Interviewer: The surface in question is a patch where charged residues sit beside aromatic rings and a greasy, methionine-rich stretch. It belongs to a metalloregulator, an ArsR/SmtB family transcription factor from Halieaceae, and a 94-residue minibinder covers it.
Target: MDAHQVFSVLANETRLRCLNLVLRYDEICVCELVDTLGISQPTVSKALSALKQAGILADRRDARWTYYRKNPAMPEWIGAIVSSTLRHLRHLEPYRGDSDRFVPQMAMGGGGKCAV
Starting binder: MTVVEELREAIRETEALLAEYEGTDRRRDINFFRAVIRVGLVQLDDLAEAREALRRAGGAERAAALREVRRLERRIRTFIRLRRESHRRILAAQ

Predicted complex (target, then binder):
Amino acid sequence: MDAHQVFSVLANETRLRCLNLVLRYDEICVCELVDTLGISQPTVSKALSALKQAGILADRRDARWTYYRKNPAMPEWIGAIVSSTLRHLRHLEPYRGDSDRFVPQMAMGGGGKCAV
Amino acid sequence: MTVVEELREAIRETEALLAEYEGTDRRRDINFFRAVIRVGLVQLDDLAEAREALRRAGGAERAAALREVRRLERRIRTFIRLRRESHRRILAAQ
């Protein structure tokens, strides 16, 4: 993947919001992102798929749940761009508010969507 | 107890629950305990960073730095309460 493709993938607010939470909290399931962001599951899943295809995120299955995390094979130069960007964004809205609203599954409002 | 001490205790309690549940087929509960530990550790780091920023803040910046510390303390207390409620539900379902 060349440089302009990396920046094209990152030039999307929904992708950056998902990326901020996944990299901040190490590993997050799709339903937790949907609950936190207040964005439809198809839109969140599309954003995560784009980040996976770019080699920024990796997924794993655990029974019926899909979790996303940092891709351990992500090229170092891409990691530097992502890390520098998120270090700044986490203090700005909507990213700061996203982090504030995030709760792990099985908290008060997190049923159903991530449940088996 | 201070909010830091409460959060560290909550993390230790969750680590003990995780150890009890590891190796069982209770995969949803295991994933939840791991997530609680991860979020708790991030919150400890966030609060420590905010408190350091408050110690360094002067003049006009001090009020904002204090508001950030108080915001994080409230978030931590809410997290501890929600975790406790979820733990009770998991234990009651045994």
């Amino acid at each position: 993947m060349d440089a302009h493709q990396v920046f094209s993938v990152l030039a999307n607010e929904t992708r950056l919001r998902c990326l901020n939470l996944v990299l901040r909290y190490d590993e997050i399931c799709v339903c937790e992102l949907v609950d936190t962001l207040g964005i439809s599951q198809p839109t969140v899943s599309k954003a995560l798929s784009a980040l996976k295809q770019a080699g920024i995120l990796a997924d794993r299955r655990d029974a019926r749940w899909t979790y996303y995390r940092k891709n351990p094979a992500m090229p170092e130069w891409i990691g530097a761009i992502v890390s520098s960007t998120l270090r700044h964004l986490r203090h700005l809205e909507p990213y700061r508010g996203d982090s504030d609203r995030f709760v792990p599954q099985m908290a008060m409002g997190g049923g159903g969507k991530c449940a088996v | 107890m201070t909010v830091v001490e409460e959060l560290r205790e909550a993390i230790r309690e969750t680590e003990a629950l995780l150890a009890e549940y590891e190796g069982t087929d209770r995969r949803r509960d295991i994933n939840f305990f791991r997530a609680v530990i991860r979020v708790g550790l991030v919150q400890l780091d966030d609060l420590a960073e905010a408190r350091e920023a408050l110690r360094r803040a002067g003049g006009a910046e001090r009020a904002a730095a204090l508001r950030e510390v108080r915001r994080l303390e409230r978030r931590i207390r809410t997290f501890i309460r929600l975790r406790r409620e979820s733990h009770r539900r998991i234990l009651a379902a045994q």
What does the binder meet there?

Designer: The target offers acids at D62 and D100, arginines at R24, R90 and R96, aromatic rings at Y25, W65 and Y67, and a mostly greasy run from F102 to M108. The binder covers them with its helices 2 and 3. Every pose, contact and verdict here comes from a model; none is a laboratory measurement. Each variant is built on the working design, which changes only when a variant is predicted to bind better.

Interviewer: The first mutation is R to N at position 71. What does that arginine do?

Designer: Binder R71, on helix 3, forms a salt bridge with the target's D100 and lies against R96, despite the like charge. With N there, predicted binding is reduced, and the working design stays. The model gives no reliable placement for N71. Asparagine is neutral, so the likely cost is the salt bridge.

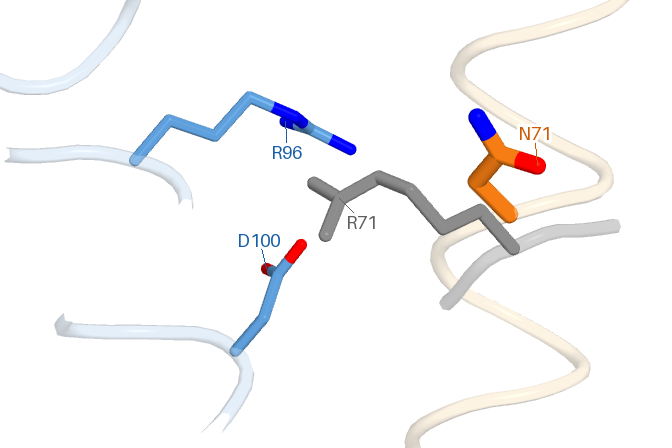
R to N at position 71, near the target's R96 and D100; the old side chain is gray, the new one orange and the target's residues blue. Dashes in these pictures mark polar contacts in a single prediction; only those that persist from model to model count as bonds in the text.

Interviewer: Next, N to G at position 31 together with E to Y at position 85?

Designer: Binder N31, on helix 2, hydrogen-bonds to the target's D62 and Y67 and rests on Y67. E85, on helix 3, has no lasting contact. Predicted binding is about unchanged, so the working design stays. Neither G31 nor Y85 holds a steady contact. Glycine has no side chain to replace the lost bonds, yet the pair costs little overall, and the contacts don't say why.

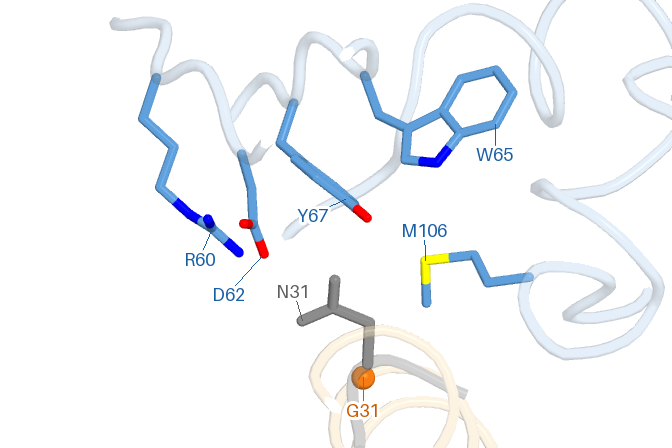
N to G at position 31, with the target's R60, D62, W65, Y67 and M106.

Interviewer: Then three at once: R to K at 28, R to Q at 38 and R to E at 71?

Designer: Binder R28 lies against the target's W65 and M106. R38 hydrogen-bonds to the backbone of Y25 and touches D26, and R71 pairs with D100. Computed binding goes down, and the working design is kept. No new contact can be read with confidence. An acid at 71 would face the acid D100, a plausible part of the loss, but the three are not separated.

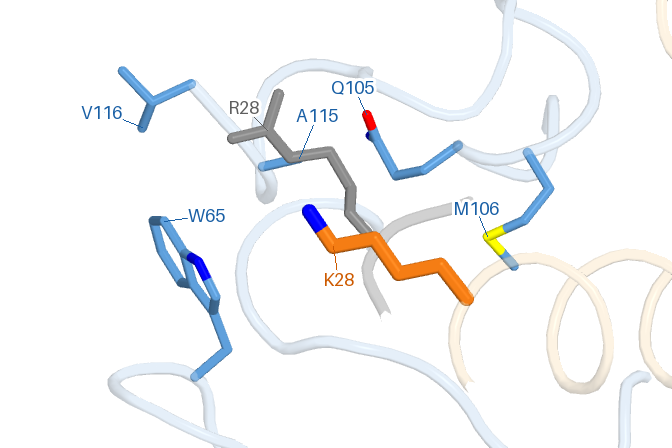
R to K at position 28, with the target's W65, Q105, M106, A115 and V116.

Interviewer: What about R to Y at 28, N to S at 31 and E to F at 68?

Designer: R28 and N31 have the roles just described, while binder E68, on helix 3, forms a salt bridge with the target's R96. The variant shows a predicted loss and is set aside. Its new side chains have no dependable positions. Phenylalanine carries no charge to offer R96, which may contribute.

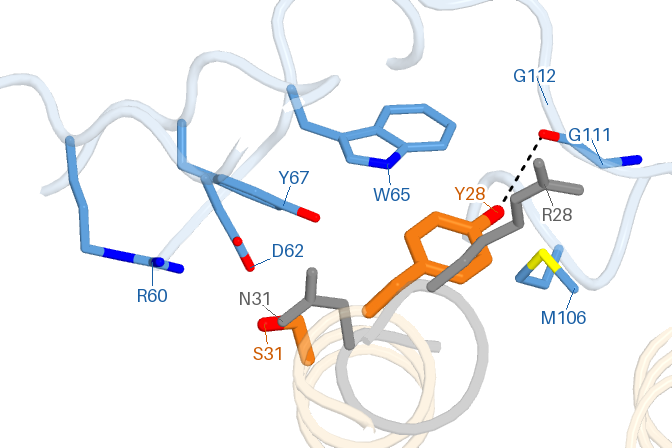
R to Y at position 28 and N to S at position 31, with the target's R60, D62, W65, Y67, M106, G111 and G112.

Interviewer: And R to K at 28, F to V at 32 and R to A at 71?

Designer: The newcomer is binder F32, on helix 2, whose ring sits on the target's P104 and M106. R28 covers W65 and M106, and R71 pairs with D100. Predicted binding is reduced, so nothing carries forward. The new contacts are too uncertain to read. Alanine cannot form the D100 salt bridge, and valine is smaller than phenylalanine; either could matter.

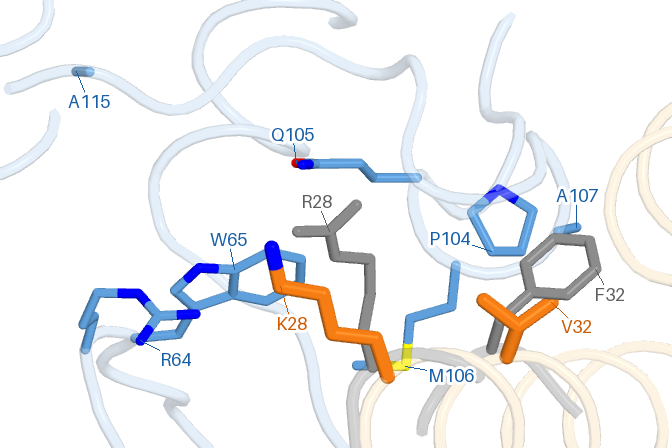
F to V at position 32 and R to K at position 28, with the target's R64, W65, P104, Q105, M106, A107 and A115.

Interviewer: Another trio: N to L at 31, V to M at 42 and E to F at 68?

Designer: N31 bonds with the target's D62 and Y67, binder V42 nestles against R24 and Y25, and E68 pairs with R96. Computed binding goes down, and the working design stands. Again no trustworthy pose emerges. Two polar or charged side chains become greasy where the target offers polar partners, a likely but unseparated cause.

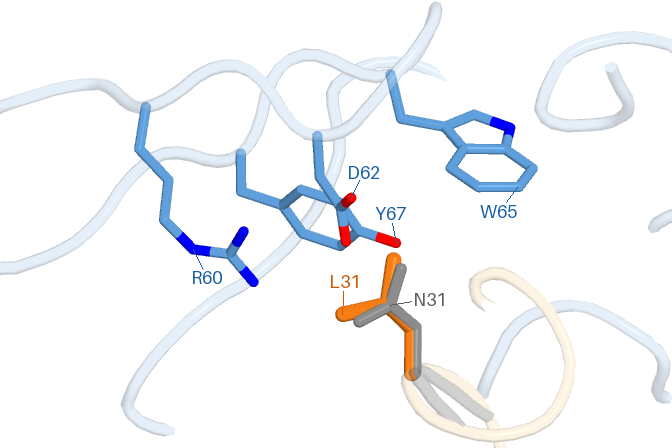
N to L at position 31, laid onto the earlier design's pose, with the target's R60, D62, W65 and Y67.

Interviewer: Now F to L at 32 with R to Y at 75?

Designer: F32 covers the target's P104 and M106. Binder R75, on helix 3, hydrogen-bonds to Y25 and to the backbone of S99, and lies along D100. Predicted binding is essentially unchanged, and the working design stays. The binder adopts a different pose, though: L32 meets the target's H4, F7 and S8, while Y75 hydrogen-bonds to E76 and touches A80. This says little about either residue at the original site.

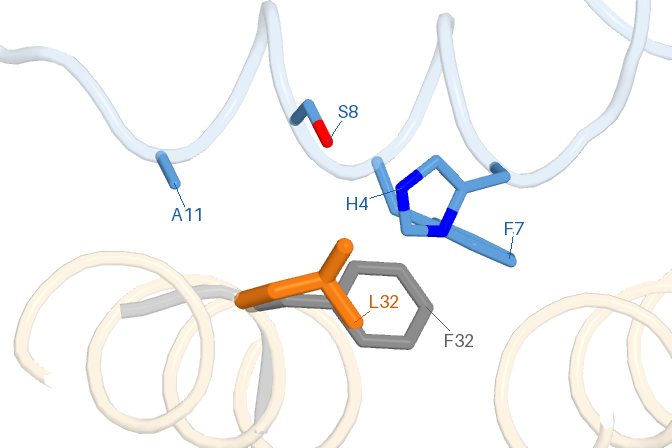
F to L at position 32, with the old binder laid onto the new pose, and the target's H4, F7, S8 and A11.

Interviewer: On helix 3, L to E at 82 and R to E at 88?

Designer: Binder L82 only grazes the target's A107 and M108, and R88 has no steady contact. Predicted binding is improved, and this variant becomes the working design. Neither new glutamate holds a lasting contact, though R28 now reaches A107. The contacts do not explain the gain, nor which mutation brings it.

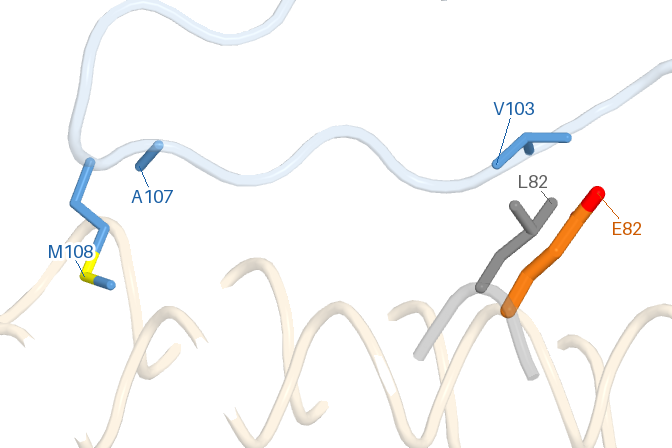
L to E at position 82, with the target's V103, A107 and M108.

Interviewer: On that design, F to H at position 32 alone?

Designer: F32 now lies against the target's P104, Q105 and M106. The histidine gives a predicted loss, so F32 remains. H32 keeps only M106, although E49 gains a hydrogen bond to H91. Histidine is smaller and more polar than phenylalanine, which probably weakens greasy contact in this setting.

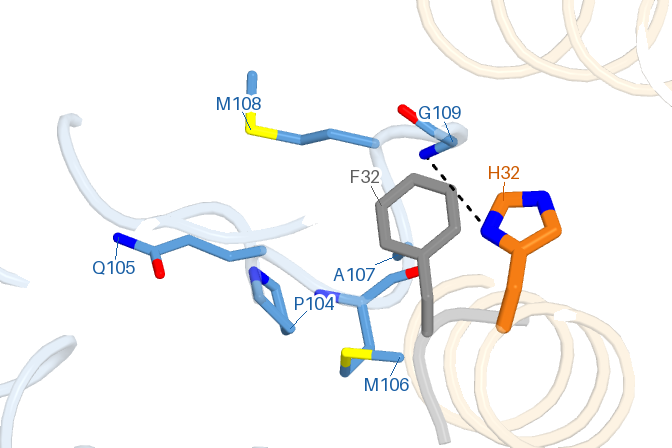
F to H at position 32, with the target's P104, Q105, M106, A107, M108 and G109.

Interviewer: R to E at position 71, this time by itself?

Designer: R71 still pairs with the target's D100. Computed binding goes down, and R71 stays. E71 finds no steady partner, V36 loses P104, and R75 loses its hydrogen bond to the backbone of D100. Repulsion between two acids is the likely reason.

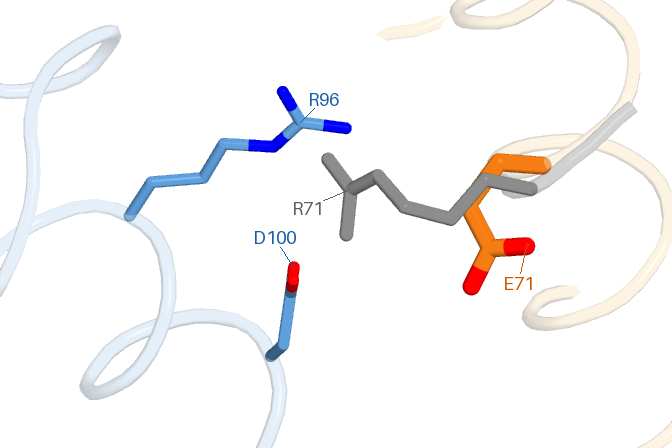
R to E at position 71, with the target's R96 and D100.

Interviewer: And E to R at 49 with R to Y at 71?

Designer: Binder E49, on helix 2, forms a salt bridge with the target's R90, and R71 forms one with D100. Predicted binding is reduced by a wide margin, and the working design holds. The new side chains cannot be placed reliably. Arginine at 49 would face another arginine, and tyrosine at 71 lacks the charge for D100, so both probably hurt.

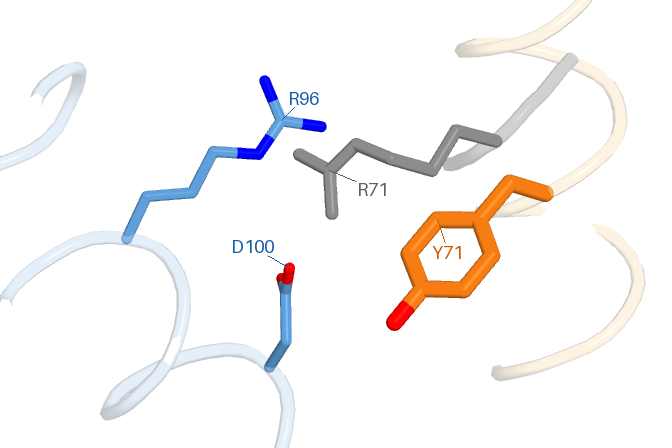
R to Y at position 71, with the target's R96 and D100.

Interviewer: What of R to H at position 28, on its own?

Designer: R28 lies over the target's W65 and A107. Here there is a predicted gain, and the variant becomes the working design. H28 covers W65, M106 and A107, and adds hydrogen bonds to Y67 and to the backbone of Q105. An aromatic ring that is also polar plausibly suits this mixed spot.

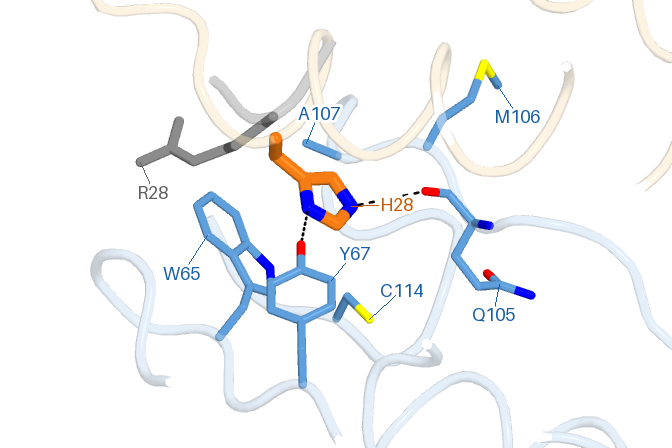
R to H at position 28, with the target's W65, Y67, Q105, M106, A107 and C114.

Interviewer: Then H back to R at 28, with T to S at 24?

Designer: H28 has the contacts just listed, and binder T24, in a loop, has none that last. Predicted binding is reduced, so H28 stays. R28 touches W65 and A107, bonds to the backbone of A107, and sits near the like-charged R64. S24 touches nothing steadily. R75 and A93 gain contacts with S99 and M108, but losing H28's bonds probably outweighs them.

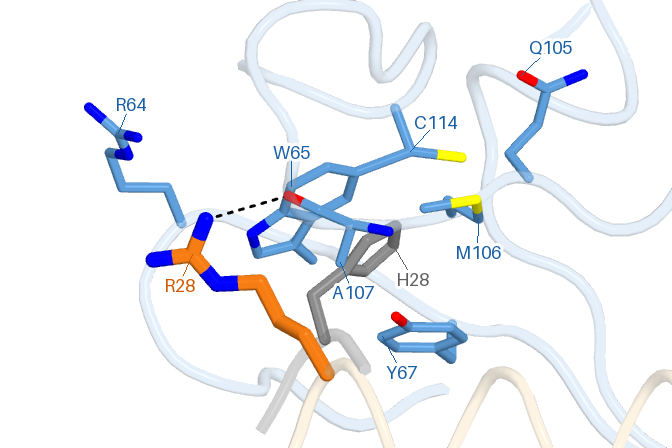
H to R at position 28, with the target's R64, W65, Y67, Q105, M106, A107 and C114.

Interviewer: The same H to R at 28, now with E to D at 68 and R to K at 89?

Designer: Besides H28, this alters E68, paired with the target's R96, and R89, which leans on M106. Computed binding is roughly level, and the working design does not change. R28 keeps W65 and A107, D68 keeps the salt bridge, and K89 touches M106 and M108. Aspartate retains the negative charge, which may be why position 68 tolerates it.

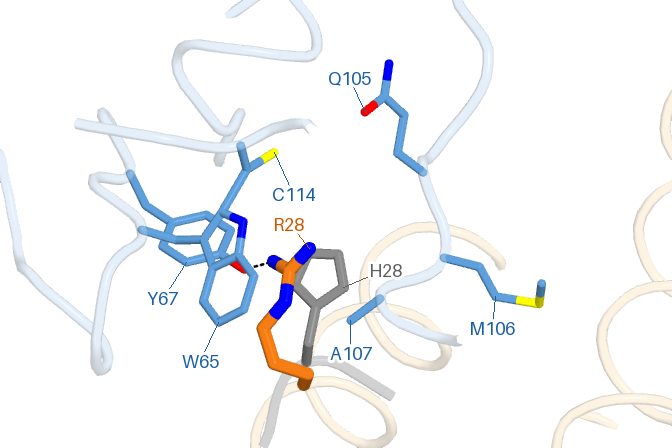
H to R at position 28, with the target's W65, Y67, Q105, M106, A107 and C114.

Interviewer: F to H at 32 with R to E at 34?

Designer: F32 covers the target's P104, Q105 and M106; R34 has no steady contact. There is a large predicted loss, and the variant is dropped. H32 keeps all three neighbors and adds a hydrogen bond to the backbone of Q105, while E34 touches nothing lasting. H28, however, loses Y67, M106 and the Q105 backbone, which may account for part of the drop.

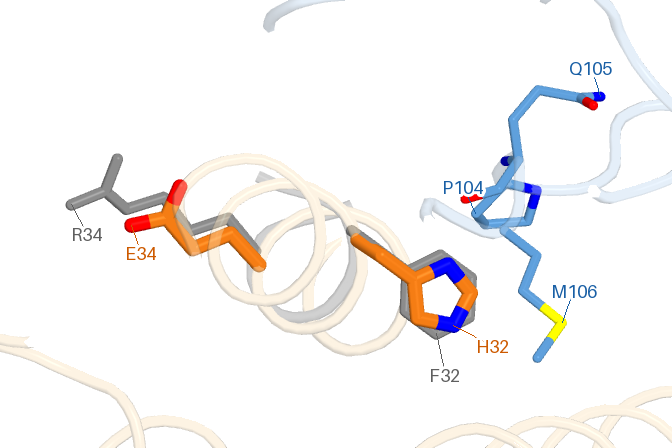
F to H at position 32 and R to E at position 34, with the target's P104, Q105 and M106.

Interviewer: Three together: H to R at 28, F to H at 32 and E to L at 82?

Designer: H28 and F32 have the contacts already described, and E82 just brushes the target's V103. Predicted binding is improved by a large step, and this becomes the working design. The pose shifts: H32 bonds to the backbone of M106 and touches A107 and G109, L82 covers P104 and M108, and R28 keeps W65. The earlier variant with H32 alone differs from this one only in having E82, so L82 appears to be what H32 needs. A greasy leucine suits P104 and M108.

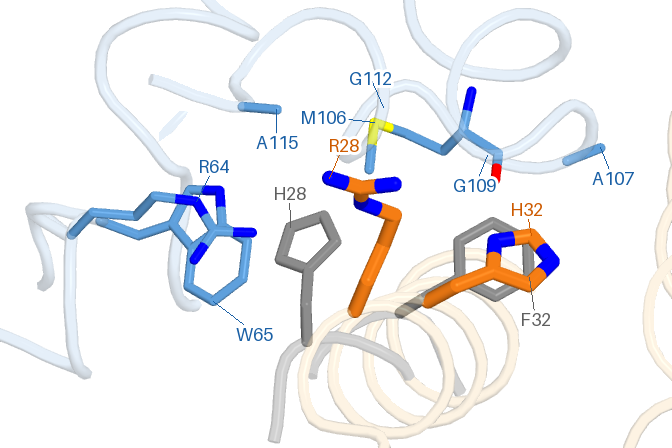
H to R at position 28 and F to H at position 32, with the target's R64, W65, M106, A107, G109, G112 and A115.

Interviewer: On that design, H to Y at position 32?

Designer: H32 bonds to the backbone of the target's M106 and rests on A107 and G109. Computed binding goes down sharply, and H32 stays. The pose shifts again: Y32 lies on P104, Q105 and M106, and V39 loses V103 and M106. The bulkier tyrosine probably doesn't fit the arrangement that H32 allows.

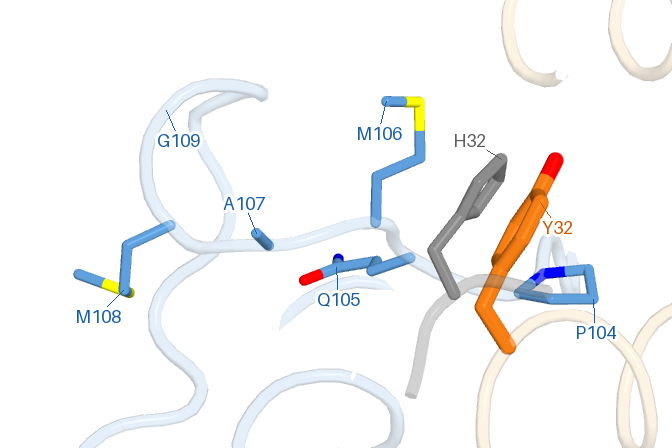
H to Y at position 32, with the target's P104, Q105, M106, A107, M108 and G109.

Interviewer: And R to N at position 75?

Designer: R75 now forms a salt bridge with the target's D100 and lies against V103. The result is a large predicted loss, and R75 stays. N75 has no reliable placement. Asparagine is shorter and uncharged, so it cannot replace the salt bridge.

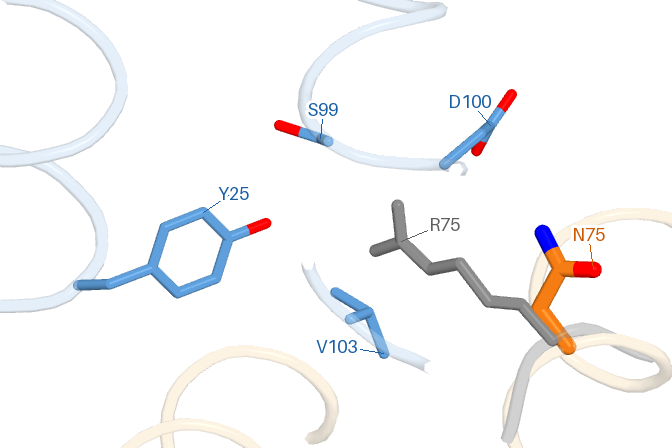
R to N at position 75, laid onto the earlier design's pose, with the target's Y25, S99, D100 and V103.

Interviewer: Which design comes out on top?

Designer: The one with R28, H32 and L82, whose predicted binding is far above the start. Since 28 and 82 are back to their original residues, it differs from the start only by F to H at 32 and R to E at 88.
Best design: MTVVEELREAIRETEALLAEYEGTDRRRDINHFRAVIRVGLVQLDDLAEAREALRRAGGAERAAALREVRRLERRIRTFIRLRRESHERILAAQ

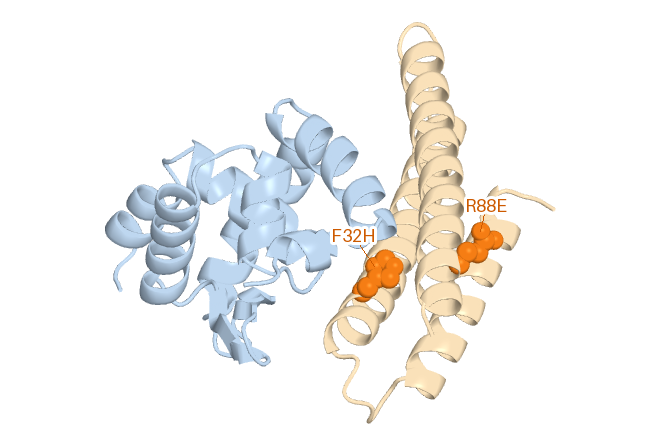
The whole complex, target pale blue and binder pale orange, with the side chains that differ from the start as orange spheres.

Interviewer: So what does this target want from a binder?

Designer: The predictions favor matching charge first. Positions 71 and 75 want arginine facing the target's D100: N or E alone at 71 lowers predicted binding, as does N at 75. Y at 75 appears only in a different pose, so it settles little. Position 68 wants an acid for R96; D holds level in a combination, while F appears only in weaker ones. E49 and D46 face R90 and R24, and R27 faces D62; of these only E49 is varied, and never alone.

Beside W65, position 28 accepts R or H, depending on the rest of the design. K and Y there appear only in losing combinations. N31 offers polar contact to Y67, but G in its place is tolerated in one pair.

Positions 32 and 82 are best chosen together: H32 does well with L82 and poorly with E82, and Y32 fails even beside L82. What to avoid is an acid or a neutral residue at 71, a lost charge at 75, and judging position 32 without its neighbors.